# Nanobody variants against a bacterial mRNA interferase

Target, mRNA interferase: MTPAVQHGGLYVADLSPRRGTEPGKPRPVLIIQTDLLNAVGHPSTWVLPCTTRMTGESLLRVLLPRGAAGNAADCEVMIDQSRAIDNRRLKRRLGTVPPRLLAEVKEKLRRLGDI

Starting nanobody (VHH): QVQLVESGGGLVQPGGSLRLSCAASGFSSSDYSTLILGWFRQAPGQGLEAVAAIIWSDGKAYYADSVKGRFTISRDNSKNTLYLQMNSLRAEDTAVYYCAAETLRELFFAAGSFYWGQGTLVTVSS

Backbone model:
């Protein structure tokens, strides 16, 4: 059963390359897709992946401290690595990104996309 | 001042049909390229349930499983109006139906809130 997809939610996702059938390395992704689509079962979801390779503050990263959204370790949301993924790649829900951090993610996305 | 105004609700017998309309105004011309509209409903004592959504620019529509095959969402660009054609109505479709809207502006600049209409009551009863 696919987990319910919600804007601002943090989920474990399989982001393996499309070239093979190898299991991908699971990693957290932040849902940035609108709930207007999520709620009616849109088959793909626009996400931002997270990384544990910490670079510090920058325009392209937002720090999620351990436990802020149910993540097991400190990680950074990667603003410049947005992608749409098939919902079957979403495995389980970890939690919800706090409103202040989500707002920071959105601000950096606007800056990057010149919106 | 974005406004969403629903109409078309009423009393209908099971198996019947009803068409809801949502007149949209106050969006800028550039908003329409990123506009997503949808219908939600709330039955007495229940939470809010998504029914259908449409991407304004290309008319692509999506439906909750509970209404697939019975309901059709559509829009008329010339009238800035969203429709919900409801066929084969059942008692469990009884609810207040709300029109909702979001653009990239609302997604990124607002607190993530949709614009909402006032709601229109649909009662499916013998």
């Amino acid at each position: 059963m696919t987990p319910a997809v919600q804007h601002g939610g943090l989920y474990v996702a399989d982001l393996s390359p499309r070239r093979g059938t190898e299991p991908g390395k699971p990693r957290p992704v932040l849902i940035i897709q609108t709930d207007l689509l999520n709620a009616v079962g849109h088959p793909s979801t626009w996400v931002l992946p997270c990384t544990t390779r910490m670079t510090g503050e920058s325009l392209l990263r937002v720090l999620l401290p351990r436990g802020a959204a149910g993540n097991a370790a400190d990680c950074e949301v990667m603003i410049d690595q947005s992608r749409a993924i098939d919902n079957r790649r979403l495995k389980r829900r970890l939690g919800t990104v706090p409103p202040r951090l989500l707002a920071e993610v959105k601000e950096k996305l606007r800056r990057l996309g010149d919106i | 001042q974005v406004q969403l105004v629903e109409s078309g609700g009423g009393l209908v017998q099971p198996g019947g049909s009803l068409r809801l309309s949502c007149a949209a105004s106050g969006f800028s011309s550039s908003d329409y390229s990123t506009l997503i509209l949808g219908w939600f409903r709330q039955a007495p004592g229940q939470g809010l349930e998504a029914v259908a959504a449409i991407i304004w620019s290309d008319g692509k529509a999506y439906y909750a499983d509970s209404v697939k095959g019975r309901f059709t969402i559509s829009r008329d660009n010339s009238k800035n109006t969203l429709y919900l054609q409801m066929n084969s109505l059942r008692a469990e479709d009884t609810a207040v139906y709300y029109c909702a809207a979001e653009t990239l502006r609302e997604l990124f600049f607002a607190a993530g809130s949709f614009y909402w209409g006032q709601g229109t009551l649909v009662t499916v009863s013998s």

The site included two helical stretches of the target, one carrying Asp35, Leu36, Leu37, Ala39 and Val40, the other Lys106, Leu109 and Arg110. Strand residue Trp46 and loop residues such as His7, Thr34, His42, Pro43 and Ile115 also belonged to it. The starting nanobody covered the first helix with its three binding loops (CDRs) and framework, and reached the second with CDR3.

All structures and outcomes here were computed, and none was confirmed by experiment. Numbering is sequential along each chain and follows no antibody scheme.

## Design 1: Phe109Ser

Phe109Ser in CDR3 gave a predicted gain over the start and became the running best. The phenylalanine had packed against target Arg110 and Ile115, whereas serine only grazed target Lys106. Binder Phe108 also lost its backbone hydrogen bond to Arg110. These lost contacts do not explain the gain, though the ring was evidently dispensable.

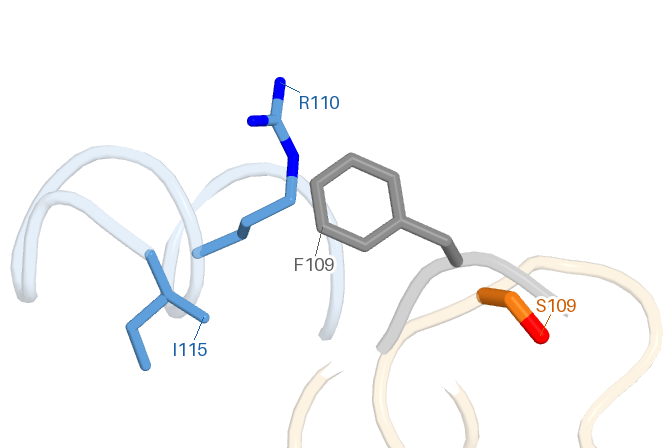
Phe109Ser, with the old side chain in gray, the new one in orange and target Arg110 and Ile115 in blue. Only one of the repeated predictions is pictured each time, with dashes for its possible hydrogen bonds; the text goes by what most predictions agree on, which may be fewer bonds.

## Design 2: Phe114Met

A predicted loss followed Phe114Met in CDR3, so the mutation was dropped. Phenylalanine had rested on target Asp35 and Leu36, and methionine kept only Leu36. A flexible chain probably covered this helix less well than a flat ring, and a new contact between binder Leu104 and target Ile115 did not compensate.

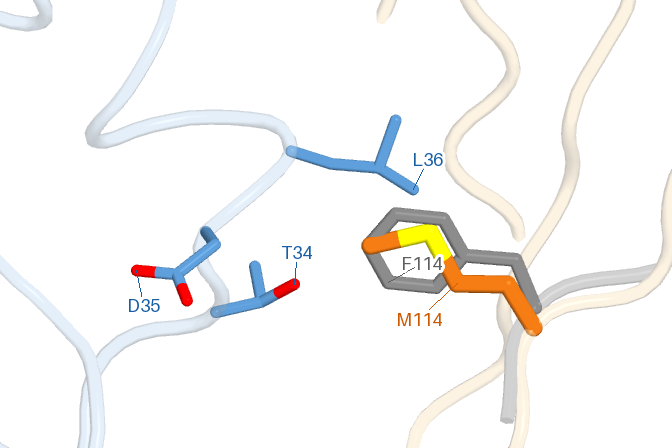
Phe114Met beside target Thr34, Asp35 and Leu36.

## Design 3: Leu37Met

Leu37Met in the binder's CDR1 brought a predicted gain and was carried forward alongside Phe109Ser. Neither side chain made steady contact with the target. Elsewhere, binder Leu104 came to lie against target Ile115, but that had also happened in design 2. The effect may have been indirect, and the contacts leave its cause open.

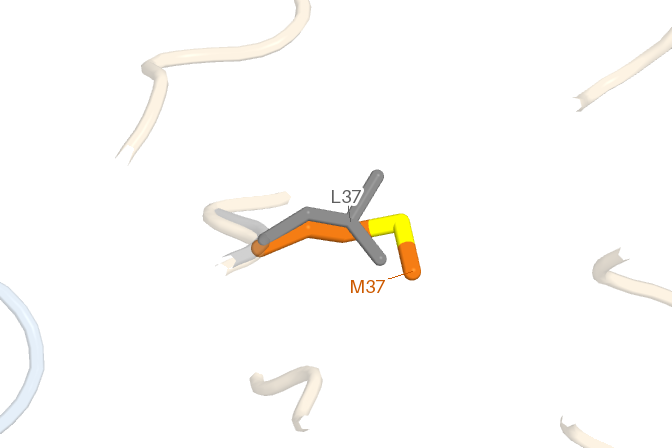
Leu37Met on the binder, with no target residue close enough to be drawn.

## Design 4: Phe108Trp

Enlarging a CDR3 ring with Phe108Trp produced a predicted loss against the running best. Phenylalanine had sat among target Trp46, Leu109, Arg110 and Ile115. Tryptophan retained the hydrophobic partners but lost Arg110, which suggests that its double ring was too bulky to settle well on this patch.

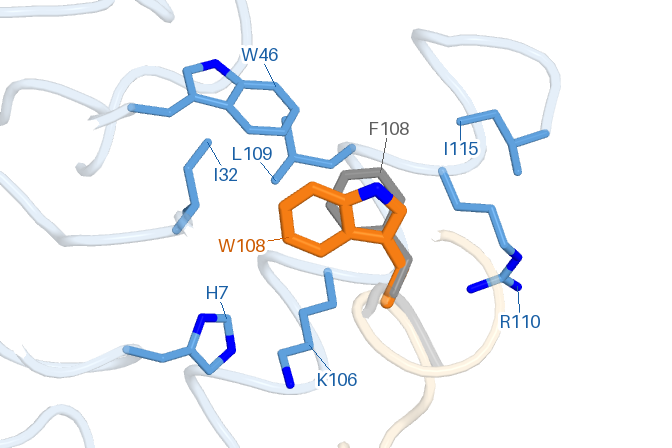
Phe108Trp among target residues including Trp46, Leu109, Arg110 and Ile115.

## Design 5: Ala53Tyr

Ala53Tyr in CDR2 caused a large predicted loss and was discarded. In the running best, alanine lay just within reach of target Leu36, Leu37 and Val40. With tyrosine, the complex could not be modelled reliably. A plausible reading is that the gap over this helix admitted a methyl group but had no room for a ring.

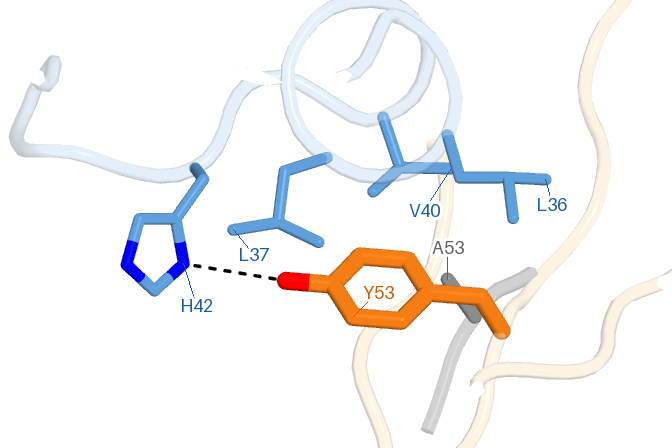
Ala53Tyr near target Leu36, Leu37, Val40 and His42.

## Design 6: Phe114Leu

With Phe114Leu the result was a predicted loss, and phenylalanine stayed. Like methionine, leucine held on to target Leu36 and gave up Asp35. Since both nonaromatic replacements behaved alike, hydrophobicity alone seemed insufficient here, and the ring's breadth probably let it span both residues.

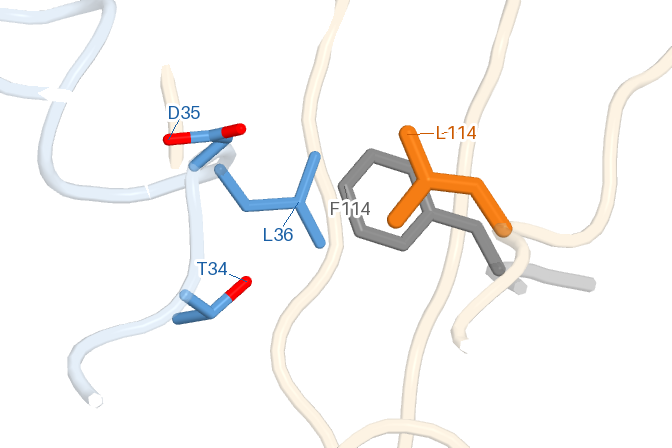
Phe114Leu beside target Thr34, Asp35 and Leu36.

## Design 7: Leu104Tyr

Leu104Tyr in CDR3 registered a predicted loss and was not kept. Leucine had packed against target Ile115, which tyrosine only brushed despite its greater size. The branched aliphatic chain may have fitted against isoleucine more closely than a rigid ring with a polar tip could.

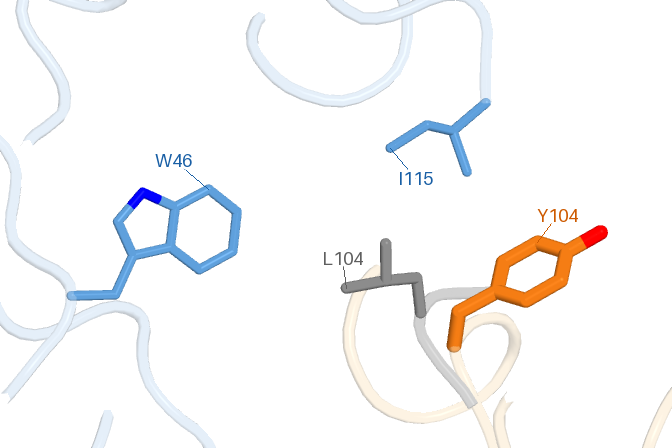
Leu104Tyr with target Trp46 and Ile115.

## Design 8: Phe108His

Phe108His led to a large predicted loss, leaving the running best unchanged. Where phenylalanine had engaged target Trp46, Leu109, Arg110 and Ile115, the histidine variant had no dependable placement on the target. Histidine is aromatic but much more polar, and it was probably a poor match for this mostly oily surface.

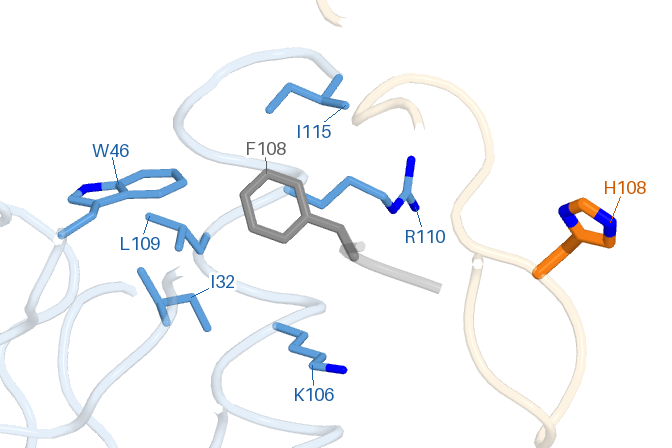
Phe108His laid onto the earlier design's pose, with target residues including Trp46, Leu109, Arg110 and Ile115.

## Design 9: Phe108Leu

Phe108Leu yielded a large predicted gain, and the running best became Leu37Met + Phe108Leu + Phe109Ser. Leucine kept the packing against target Leu109 and Arg110 and restored the backbone hydrogen bond to Arg110. It no longer packed against target Trp46 or Ile115, but binder Leu104 and Leu107 both gained contact with Trp46. A smaller hydrophobic residue may thus have allowed the surrounding loop to seat more closely.

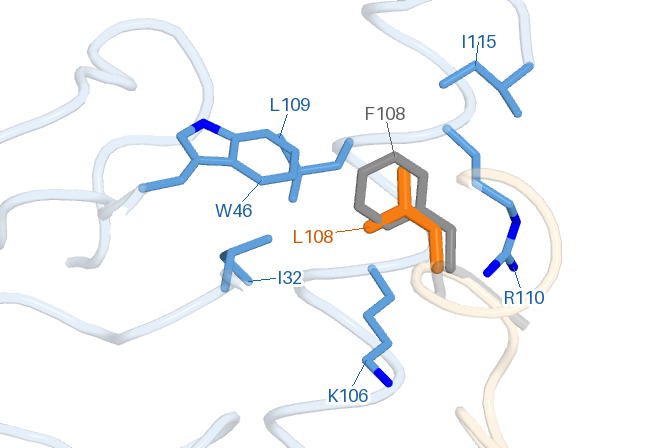
Phe108Leu among target Ile32, Trp46, Lys106, Leu109, Arg110 and Ile115.

## Design 10: Tyr62Phe

Tyr62Phe in CDR2 left the prediction essentially unchanged and was not adopted. Phenylalanine preserved tyrosine's packing against target Leu37, Val40, His42 and Pro43 but, lacking the hydroxyl, lost the hydrogen bond to His42. That bond apparently added little, perhaps because water could satisfy the same groups.

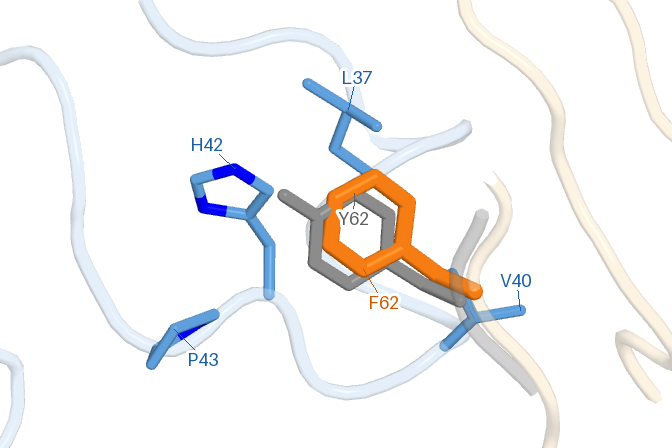
Tyr62Phe against target Leu37, Val40, His42 and Pro43.

## Design 11: Leu108Asn

A large predicted loss came with Leu108Asn, so leucine remained. Leucine had contacted target Leu109 and Arg110, with a backbone hydrogen bond to the latter, while asparagine gave no trustworthy model of the complex. The two side chains are similar in size, so the likely problem was burying a polar amide, in line with the histidine result.

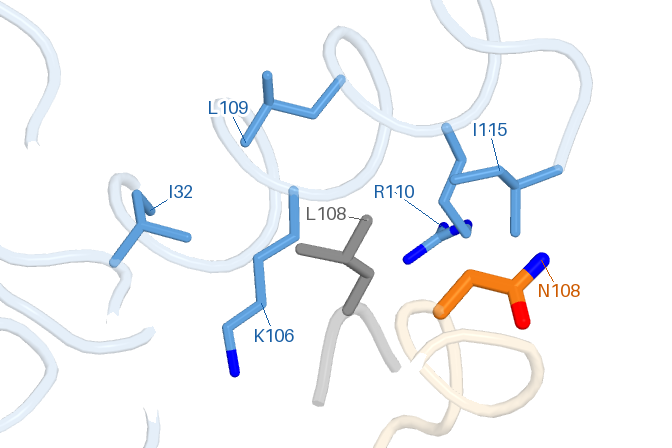
Leu108Asn laid onto the earlier design's pose, with target Ile32, Lys106, Leu109, Arg110 and Ile115.

## Design 12: Ile55Thr

Ile55Thr in CDR2 made no appreciable predicted difference, and the running best stood. Both isoleucine and threonine merely skimmed target Leu37. With so little contact at stake, a smaller and more polar residue was presumably easy to accommodate.

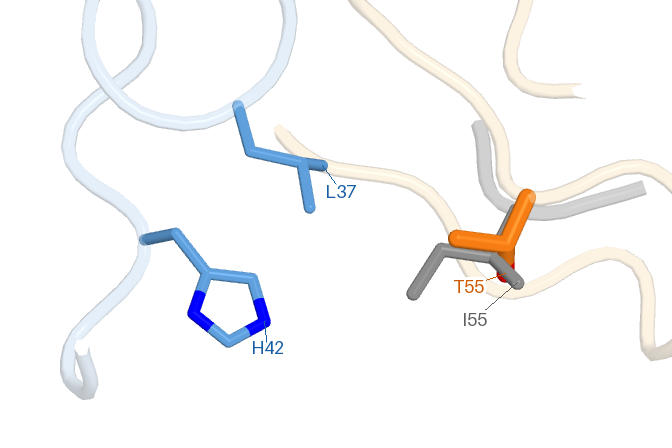
Ile55Thr near target Leu37 and His42.

## Design 13: Leu107Tyr

Leu107Tyr in CDR3 resulted in a large predicted loss and was set aside. Leucine had nestled against target His7, Thr34 and Trp46. Tyrosine kept His7 and the backbone hydrogen bond to target Lys106, traded Thr34 and Trp46 for packing against Ile32 and Lys106, and added a hydrogen bond to the Ile32 backbone.

The changes spread further. Binder Ala53 gained target Val40, and binder Leu108 exchanged target Leu109 for Lys106. Binder Tyr62 lost target Pro43, and binder Leu104 lost target Trp46. The larger residue seems to have shifted the interface, at a cost in hydrophobic packing that the new hydrogen bond did not repay.

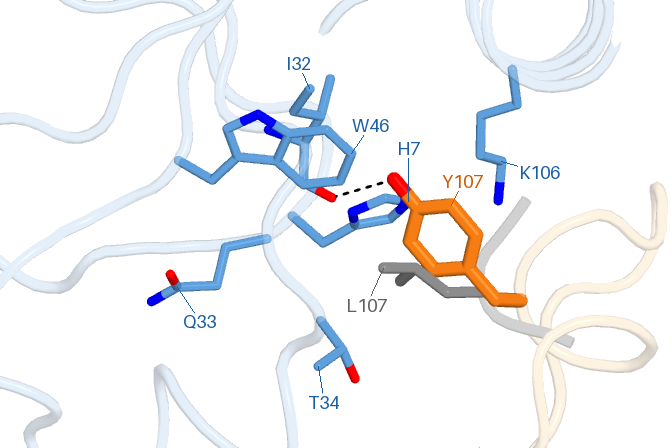
Leu107Tyr among target His7, Ile32, Gln33, Thr34, Trp46 and Lys106.

## Design 14: Gly38Tyr

For Gly38Tyr in CDR1 the predicted loss was large, and glycine was retained. Glycine had made only glancing contact with target Leu36, and the tyrosine variant could not be placed with confidence. Leu36 was already flanked by binder Ile36, Phe40 and Phe114, so an added ring probably crowded its space.

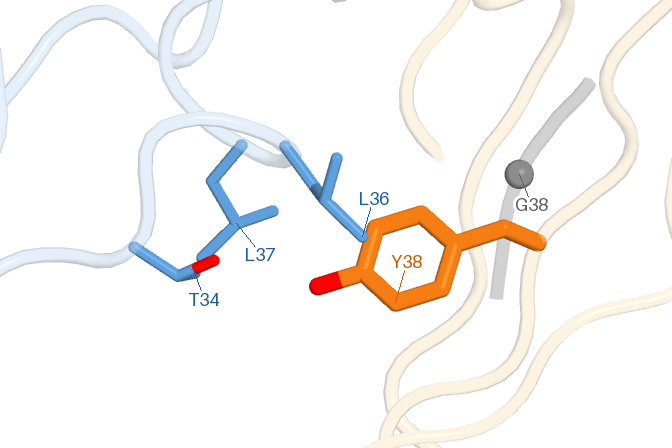
Gly38Tyr near target Thr34, Leu36 and Leu37.

## Design 15: Tyr62Leu

Tyr62Leu was predicted to be about neutral, and tyrosine stayed in the running best. Leucine still lay against target Val40 and His42, but lost Leu37, Pro43 and the hydrogen bond to His42. Together with Tyr62Phe, this suggested that hydrophobic cover of Val40 and His42 was enough at this position.

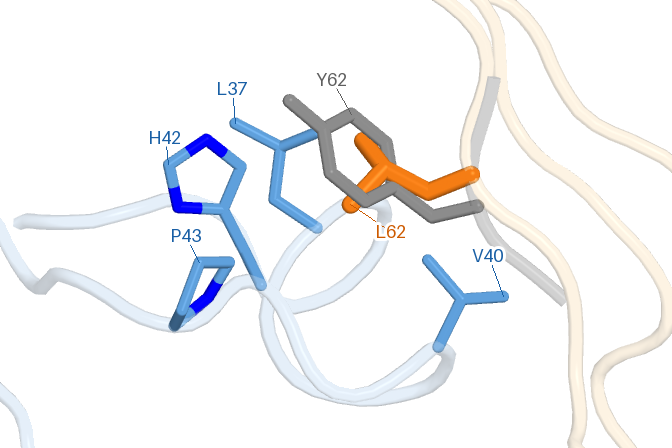
Tyr62Leu with target Leu37, Val40, His42 and Pro43.

## Leu37Met + Phe108Leu + Phe109Ser

Design 9 was the best overall, with a large predicted gain over the start and a confidently modelled interface. In that model, binder Ser109 also made a backbone hydrogen bond to target Lys106.

Final nanobody: QVQLVESGGGLVQPGGSLRLSCAASGFSSSDYSTLIMGWFRQAPGQGLEAVAAIIWSDGKAYYADSVKGRFTISRDNSKNTLYLQMNSLRAEDTAVYYCAAETLRELLSAAGSFYWGQGTLVTVSS

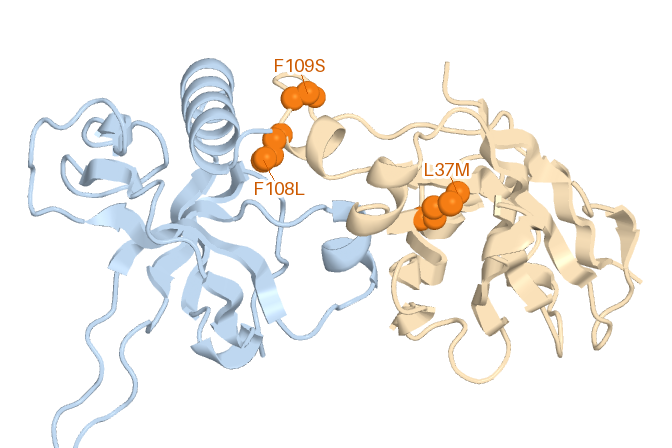
The whole final complex, with the target in pale blue, the binder in pale orange and the side chains of Met37, Leu108 and Ser109 as orange spheres.

## What the target wants from a binder

The predictions favored leucines at binder positions 104, 107 and 108, which together covered the patch around target Trp46, Leu109, Arg110 and Ile115, supported by backbone hydrogen bonds to Lys106 and Arg110. Position 108 did best with a compact hydrophobic residue: leucine ranked above phenylalanine, and phenylalanine above tryptophan. Serine at binder position 109 and methionine at 37 were also favored, for reasons that remained unclear.

On the other helix, target Leu36 was held by binder Ile36, Phe40 and Phe114, and the ring at 114 was preferred to methionine or leucine. Binder Ala50 met target Ala39, and binder Glu102 hydrogen-bonded to target Thr34, though these two, like Ile36 and Phe40, were never varied. Binder position 62 accepted tyrosine, phenylalanine or leucine, and 55 accepted isoleucine or threonine.

The predictions argued against tyrosine at binder position 104, and more strongly against tyrosine at 107, polar side chains at 108, and a bulky ring in place of the small Gly38 or Ala53.